Antibody Fv design against a Bacteroidales right-handed beta helix protein

The target is a right-handed beta helix domain-containing protein from Bacteroidales, possibly just one domain of it.

Target sequence: MLLINSKDAFWNTEHVTVYDSELIGEYLGWHSHNLRLVNCKISSTQPLCYAHDFVMENCVMADDADLCFEYSSINATIKSLVHSVKNSRSGSIMAESYGEIILDENIKAPGNCELRLWDNTTCFNQ

Starting Fv, numbered sequentially along each chain: VH: QVQLQQSGAELVRPGTSVKVSCKASGYRSTYFLMEWIKQRPGQGLEWIGVILSYNGDTNYNEKFRVKATLTADKSSSTAYMQLSSLTSDDSAVYFCARARLSYWGQGTLVTVSA VL: DIVMTQAAPSVPVTPGESVSISCRSSKSLVDSDGDNFLFWFLQRPGQSPQVLIYRASTRYSGVPDRFSGSGSGTAFTLRISRVEAEDVGVYYCMQYLERPYTFGSGTRLEIK

Predicted starting complex, target first:
């Protein structure tokens, strides 16, 4: 397991894939394009916001991964609780569970992002 | 920190109904999923069912489909369970839980006594 | 309904030693992706249940590493190493492969 411990890691990246890594640090992946995380553990406040076409496969979100995915287009499979998801823009997320699902007036088209559990429960959909 | 606060203990007579509430405080969520679990004193746990606040959908353990009715008020972040036609077998502690059973309320004791 | 069996209603343990708690299911808990859909909970005296392990072997956040889950299919084990006084309570397994979710009858951990 590769350890990456850095604030603002992968900002503004394009077409990067990260495998089998532990990613520690605030504001992971902001403004990335086609960032793909495979079998990673994420320990980051406000991770993966403003991401475009972000993909996450079989990842684990740590407790401190709060207010995730804001304004992101995302297709994710997550093998853990997601502490909170806020205003995700589009796509689909499958997770073990969700602590909080936050949609406020700052997201103009709510319901373009489907949030599901692994047992076919749909927690939010249009 | 988010806490689930359940309504207080109930002492009720057979044949009546009771409604238990579960309110999430400090909760930022727009929508919630709430599960309900029964525990008879000194005995195991039984899953009753789940309610999804975004559209009111429910899924019940068939054992409880007639006994229990789950509702939710998303504006107050409160879920409700109504138990009908009470018998002594309904005497138990009832828990609410959220985030796929990750966080549990404190429990509500319901005692059905003639 | 899937029947969950915890054969031991209680297990005694000496503080500082290890203990294992067993759970069996009447049906394989493996889904099409190879994941085992089993929770372990601890209910301490006078408290609500708290999650320890999900997916049979993954510790919930904040759970000490002396708790570990293992097993697959129909047979599962919770191991507690270096048992402490705070570990006293009833341990439940629960399947969540399919609804209704069903619990084992519980195993009470007792400190000698």
């Amino acid at each position: 397991m590769l350890l990456i411990n850095s604030k603002d890691a992968f900002w503004n990246t394009e077409h990067v894939t990260v495998y089998d890594s532990e990613l520690i640090g605030e504001y992971l992946g902001w403004h990335s394009h086609n960032l793909r995380l495979v079998n990673c553990k994420i320990s980051s406040t406000q991770p993966l916001c403003y991401a475009h076409d972000f993909v996450m496969e079989n990842c684990v979100m740590a407790d401190d991964a709060d207010l995730c995915f804001e304004y992101s287009s995302i297709n994710a499979t997550i093998k853990s609780l997601v502490h909170s998801v806020k205003n995700s823009r589009s796509g689909s997320i499958m997770a073990e569970s969700y602590g909080e699902i936050i949609l406020d007036e700052n997201i103009k088209a709510p319901g373009n992002c489907e949030l599901r559990l692994w047992d076919n429960t749909t927690c939010f959909n249009q | 920190q988010v806490q689930l606060q359940q309504s207080g203990a109930e002492l009720v007579r057979p044949g009546t109904s009771v409604k238990v509430s579960c309110k999430a405080s400090g909760y930022r969520s727009t929508y919630f999923l709430m599960e309900w679990i029964k525990q008879r004193p000194g005995q195991g746990l039984e899953w009753i069912g789940v309610i999804l606040s975004y559209n009111g959908d429910t899924n019940y353990n068939e054992k409880f489909r007639v006994k229990a009715t789950l509702t939710a008020d998303k504006s107050s972040s409160t879920a409700y369970m109504q138990l009908s036609s009470l018998t002594s077998d309904d005497s138990a502690v009832y828990f609410c839980a959220r985030a796929r059973l990750s966080y549990w309320g404190q429990g509500t004791l319901v005692t059905v006594s003639a | 309904d899937i029947v969950m069996t915890q054969a031991a209603p209680s297990v005694p343990v000496t503080p500082g030693e290890s203990v294992s708690i067993s759970c069996r299911s009447s049906k394989s808990l493996v889904d099409s992706d190879g994941d085992n859909f089993l929770f372990w909970f601890l209910q301490r005296p006078g408290q609500s249940p708290q999650v320890l392990i999900y997916r049979a072997s993954t510790r919930y956040s904040g759970v000490p590493d002396r708790f570990s889950g293992s097993g697959s299919g129909t047979a599962f084990t919770l191991r507690i190493s270096r048992v402490e006084a705070e570990d006293v309570g009833v341990y439940y397994c629960m399947q969540y492969l399919e609804r209704p979710y069903t619990f084992g009858s519980g195993t009470r951990l007792e400190i000698k």

All structures and binding outcomes here are computational predictions, not measurements.

The first trial pairs heavy-chain Arg98Ile with Ala99Gly, and the variant comes out far behind the starting design in the prediction. Arg98 hydrogen-bonds to the backbone of target Gly99, and the Ala99 backbone bonds to target Ser97. Isoleucine cannot replace the arginine's bond and glycine may loosen the loop, but the variant has no reliable pose to confirm either effect.

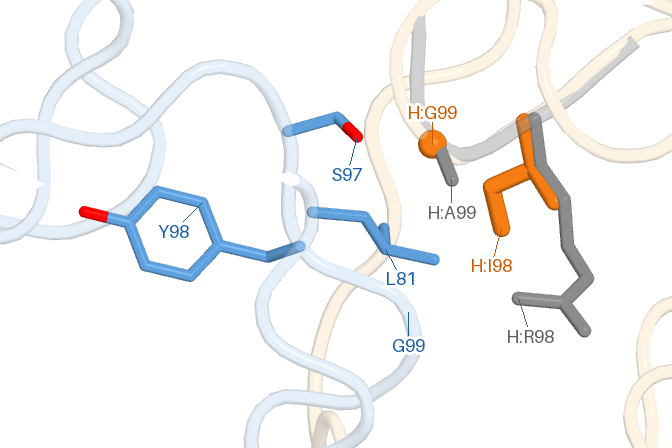
Heavy-chain Arg98Ile and Ala99Gly overlaid on the earlier pose near target Ser97 and Gly99, with old side chains gray, new ones orange and target residues blue. Each close-up shows one of several predicted models, with close polar atoms joined by dashes; the description keeps to bonds found in a majority of the models.

Heavy-chain Ser29Lys, tried alone, gives a much poorer predicted binder. The small serine sits against target Glu100 and hydrogen-bonds to the backbone of Ile101. Lysine might seem a good partner for the glutamate, yet no dependable binding mode emerges. It may fit poorly in this arrangement of the loop.

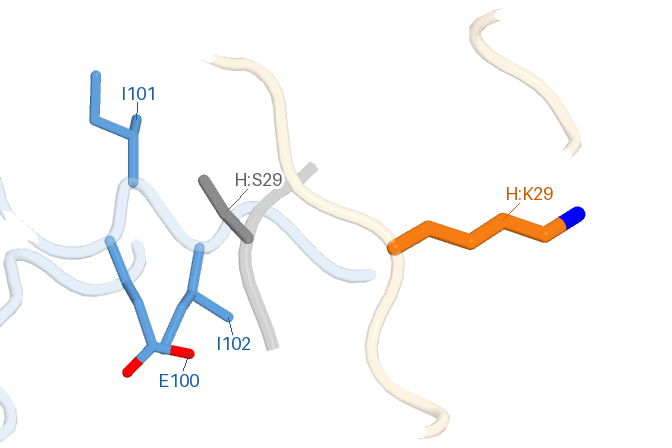
Heavy-chain Ser29Lys overlaid on the earlier pose beside target Glu100, Ile101 and Ile102.

Light-chain Arg55Glu and Ser61Arg together fall far behind in the prediction. Arg55 lies near the like charge of target Lys79, but it also forms a salt bridge with Glu96 and rests on Trp118. Ser61 hydrogen-bonds to target Asp63. The variant cannot be placed with confidence. Reversing the charge at position 55 plausibly creates repulsion from Glu96, though either mutation could be responsible.

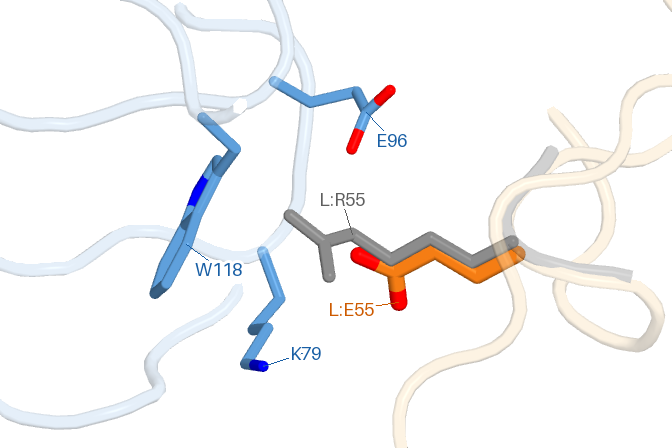
Light-chain Arg55Glu overlaid on the earlier pose among target Lys79, Glu96 and Trp118.

With heavy-chain Arg100Met and light-chain Asp33Met, the Fv is a far poorer predicted binder. Arg100 forms salt bridges with target Glu96 and Asp119, which methionine cannot do, while Asp33 only grazes Trp118. The Fv shifts to another pose, with Met100 against target Leu81 and Ser97, and Met33 against target Met1 and Lys41. The lost charge pairing is a likely contributor.

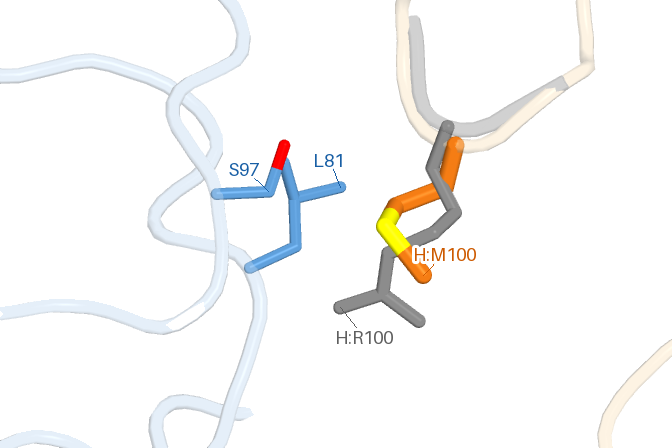
Heavy-chain Arg100Met near target Leu81 and Ser97, with the old binder overlaid on the new pose.

Heavy-chain Thr30Ile with Ala99Ser also comes out far behind in the prediction. Thr30 makes a backbone-to-backbone hydrogen bond with target Ile101 and another bond to the Leu103 backbone. Isoleucine removes its hydroxyl, while serine adds one where the binder's backbone meets target Ser97. With the pose uncertain, the cause remains open.

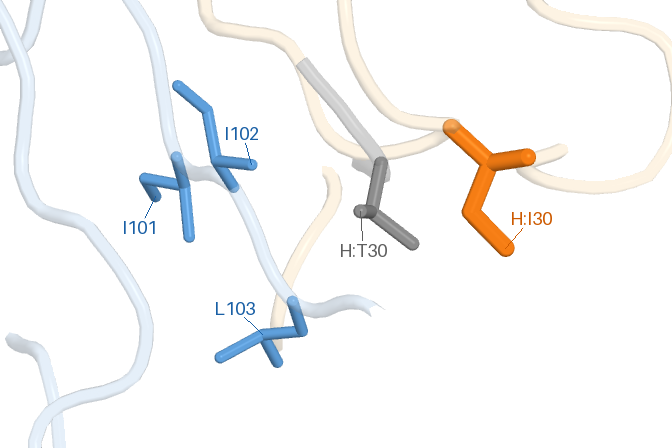
Heavy-chain Thr30Ile beside target Ile101, Ile102 and Leu103.

The next trial combines light-chain Phe37Asn and Tyr54Phe, and yields a much poorer predicted binder. Phe37 lies against target Trp118, and Tyr54 against Ser80 and Glu96. Asparagine gives up an aromatic surface suited to tryptophan, and phenylalanine drops a hydroxyl near polar residues. Both could matter, but no convincing complex is modelled.

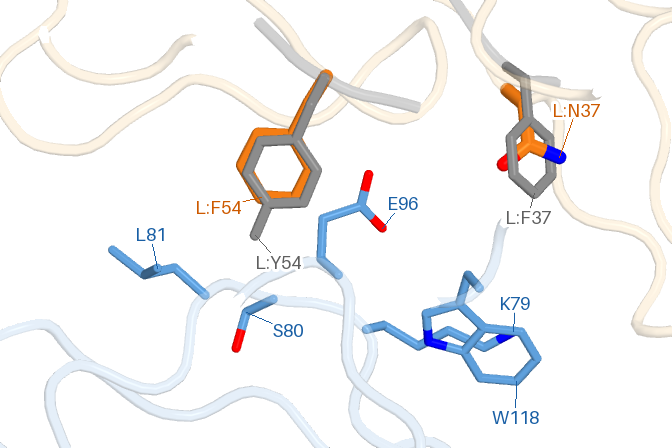
Light-chain Phe37Asn and Tyr54Phe with target Ser80, Glu96 and Trp118.

Heavy-chain Leu52Ala comes out behind in the prediction. Leucine packs against target Thr121, whereas alanine scarcely reaches Thr121 and Thr122. Heavy-chain Leu33 and Asp57 gain contacts nearby, but heavy-chain Arg100 loses target Leu117 and its salt bridge to Asp119, and light-chain Phe37 leaves Trp118. The leucine's bulk seems to help seat the wider interface.

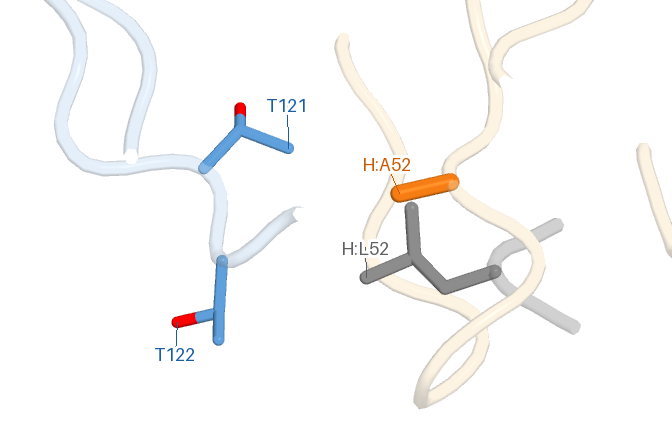
Heavy-chain Leu52Ala next to target Thr121 and Thr122.

Heavy-chain Arg28Tyr plus Leu33Asn makes a far poorer predicted binder. Arg28 forms salt bridges with target Asp66 and Glu100 and hydrogen-bonds to Ser84, while Leu33 lightly brushes Leu117, Thr121 and Cys123. The variant finds no trustworthy pose. Removing a positive charge from an acidic patch may hurt, though the two mutations are not separated.

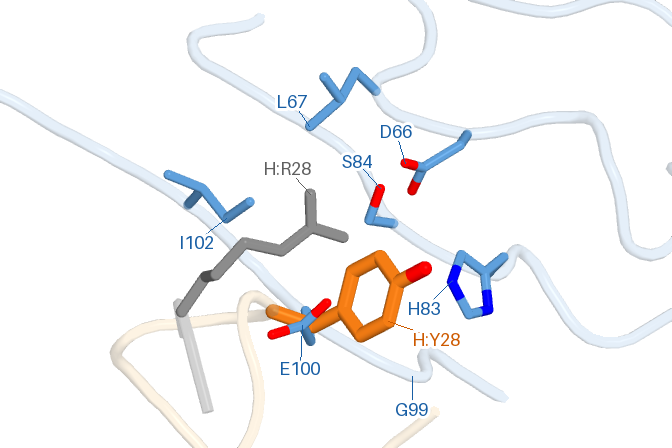
Heavy-chain Arg28Tyr overlaid on the earlier pose near target Asp66, Ser84, Glu100 and Ile102.

Light-chain Asp31Asn is a better predicted binder and becomes the working design. The aspartate has no persistent target contact, and the asparagine only skims Trp118, so contacts explain little. Removing a negative charge may suit a surface that carries target Glu96 and Asp119.

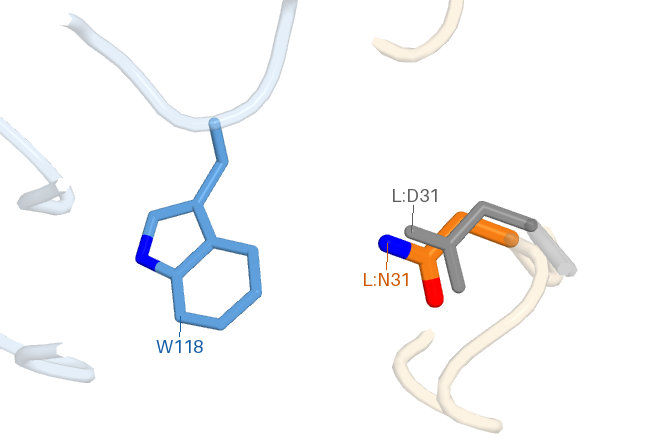
Light-chain Asp31Asn beside target Trp118.

Heavy-chain Thr30Ser and Tyr31Arg, with light-chain Tyr101His, come out far behind the working design in the prediction. Ser30 lacks the threonine's bonds to the backbone of target Ile101 and Leu103. Arg31 contacts Ile101 and Leu103 but gives up the tyrosine's packing with Phe124, and His101 loses the hydrogen bond to target Asp119. Other packing slips too, including heavy-chain Leu52 on target Thr121, so no single loss can be blamed.

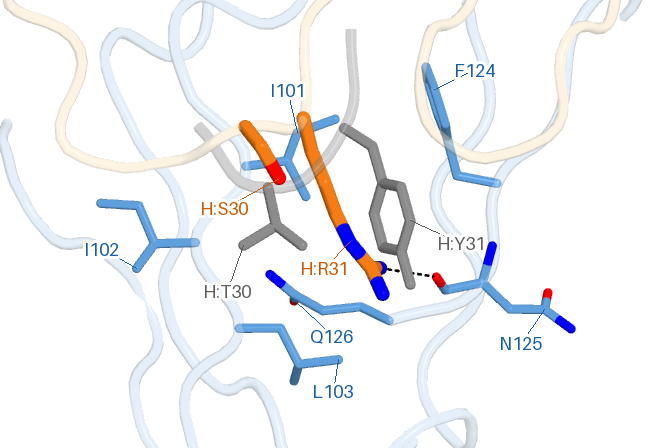
Heavy-chain Thr30Ser and Tyr31Arg near target Ile101, Leu103 and Phe124.

Heavy-chain Tyr103Asp gives a poorer predicted binder. The tyrosine makes only slight contact with target Leu81, yet with aspartate that contact disappears and the pose changes. The ring may help position the Fv, or an added negative charge may be unwelcome near this acidic surface.

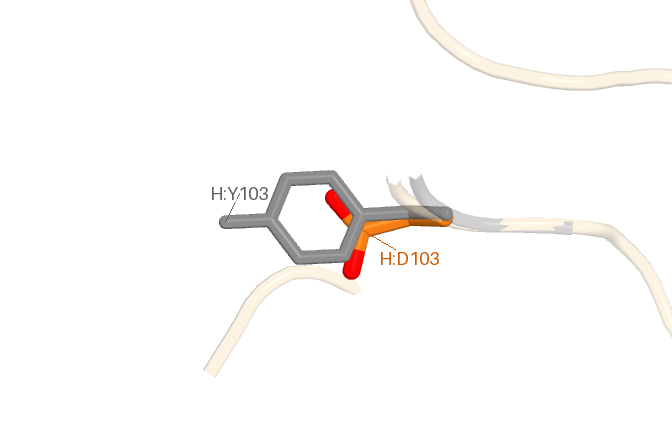
Heavy-chain Tyr103Asp, with the old binder overlaid on the new pose and no target residue close enough to draw.

Heavy-chain Met34Glu and light-chain Ser61Tyr come out ahead in the prediction, and both join the working design. Neither residue at position 34 holds a target contact. Where Ser61 bonds only to target Asp63, tyrosine hydrogen-bonds to the backbones of Met61 and Leu81 and packs against Ala62, Asp63 and Leu81. Elsewhere some contacts are exchanged, and heavy-chain Arg98 loses its bond to target Gly99. The tyrosine's reach is an attractive explanation, but it is not tested alone.

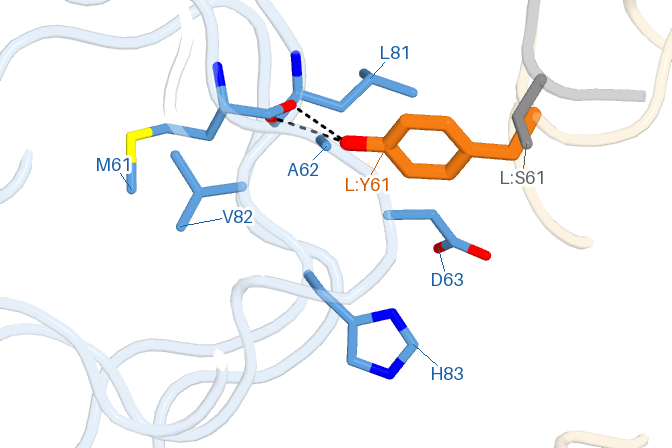
Light-chain Ser61Tyr among target Met61, Ala62, Asp63 and Leu81.

Light-chain Phe37Tyr, Arg55Phe and Tyr101Phe produce a much poorer predicted binder. The changes add a hydroxyl beside target Trp118, remove the charge that pairs with Glu96, and remove the hydroxyl that bonds to Asp119. The pose is unresolved. As with Arg55Glu, the result fits a need for positive charge at position 55 without proving it.

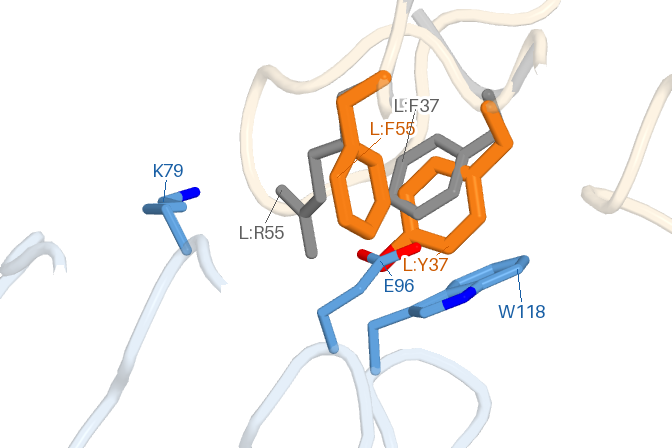
Light-chain Phe37Tyr and Arg55Phe overlaid on the earlier pose near target Lys79, Glu96 and Trp118.

Heavy-chain Ser29Lys and Phe32Tyr, with light-chain Tyr101Met, come out ahead in the prediction and are carried forward. The new side chains only brush the target: Lys29 at Leu103, Tyr32 at Gly99 and Met101 at Asp119. The hydrogen bonds of Ser29 and Tyr101 are gone, and the first heavy-chain loop rearranges its contacts. Tyr27 leaves target Gly99 and Glu100, and Arg28 leaves Asp66. Heavy-chain Val2 and Thr30 now pack against Glu100, and Tyr31 pairs its backbone with target Ile101. Since Ser29Lys fares badly alone in the starting design, its effect evidently depends on the surrounding sequence, and none of the three can be credited individually.

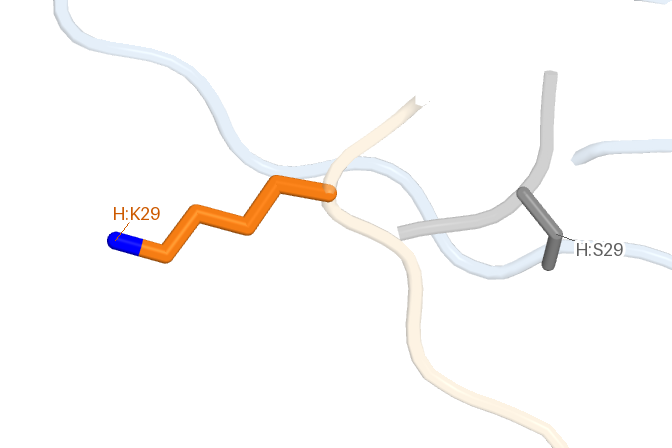
Heavy-chain Ser29Lys, with the old binder overlaid on the new pose and no target residue close enough to draw.

Heavy-chain Tyr31Arg with Tyr103Gly is a far poorer predicted binder. In the working design Tyr31 packs against target Ile101 and Phe124, while Tyr103 now lies against Leu81, His83 and Gly99 and hydrogen-bonds to His83. The variant has no well-defined pose, plausibly because both rings are lost.

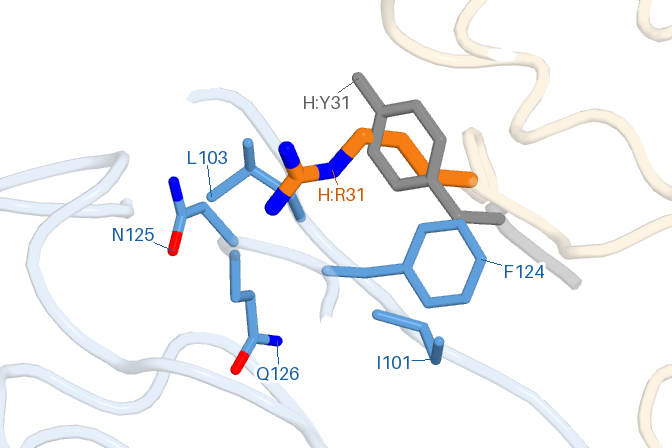
Heavy-chain Tyr31Arg near target Ile101, Leu103 and Phe124.

The best design overall carries heavy-chain Ser29Lys, Phe32Tyr and Met34Glu, and light-chain Asp31Asn, Ser61Tyr and Tyr101Met. It is a far better predicted binder than the start, with a confidently modelled interface.

Final sequence: VH: QVQLQQSGAELVRPGTSVKVSCKASGYRKTYYLEEWIKQRPGQGLEWIGVILSYNGDTNYNEKFRVKATLTADKSSSTAYMQLSSLTSDDSAVYFCARARLSYWGQGTLVTVSA VL: DIVMTQAAPSVPVTPGESVSISCRSSKSLVNSDGDNFLFWFLQRPGQSPQVLIYRASTRYYGVPDRFSGSGSGTAFTLRISRVEAEDVGVYYCMQYLERPMTFGSGTRLEIK

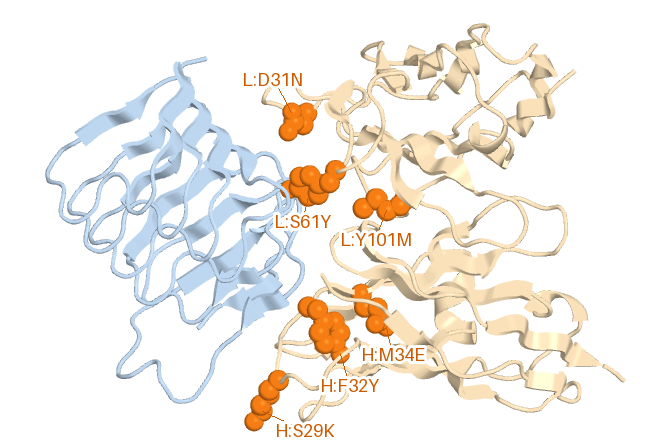
The final complex, with the target pale blue, the binder pale orange and side chains that differ from the start as orange spheres.

Against this target, the predictions favor complementary charges surrounded by aromatic packing. Heavy-chain Arg100 pairs with target Asp119, light-chain Arg55 with Glu96, and light-chain Asp35 with Lys79. Heavy-chain Tyr31 and Tyr54 cover target Phe124, light-chain Phe37 meets Trp118, and heavy-chain Tyr103 and light-chain Tyr61 cover Leu81 and His83. Heavy-chain position 52 favors leucine over alanine against target Thr121, and backbone bonds join heavy-chain Tyr31 to target Ile101 and heavy-chain Ala99 to target Ser97.

The predictions disfavor removing those arginines, replacing the contacting rings with small or charged residues, and placing aspartate at light-chain 31 or heavy-chain 103. Only the preferences at these two positions and heavy-chain 52 rest on single mutations; the others are inferred from contacts and combined changes.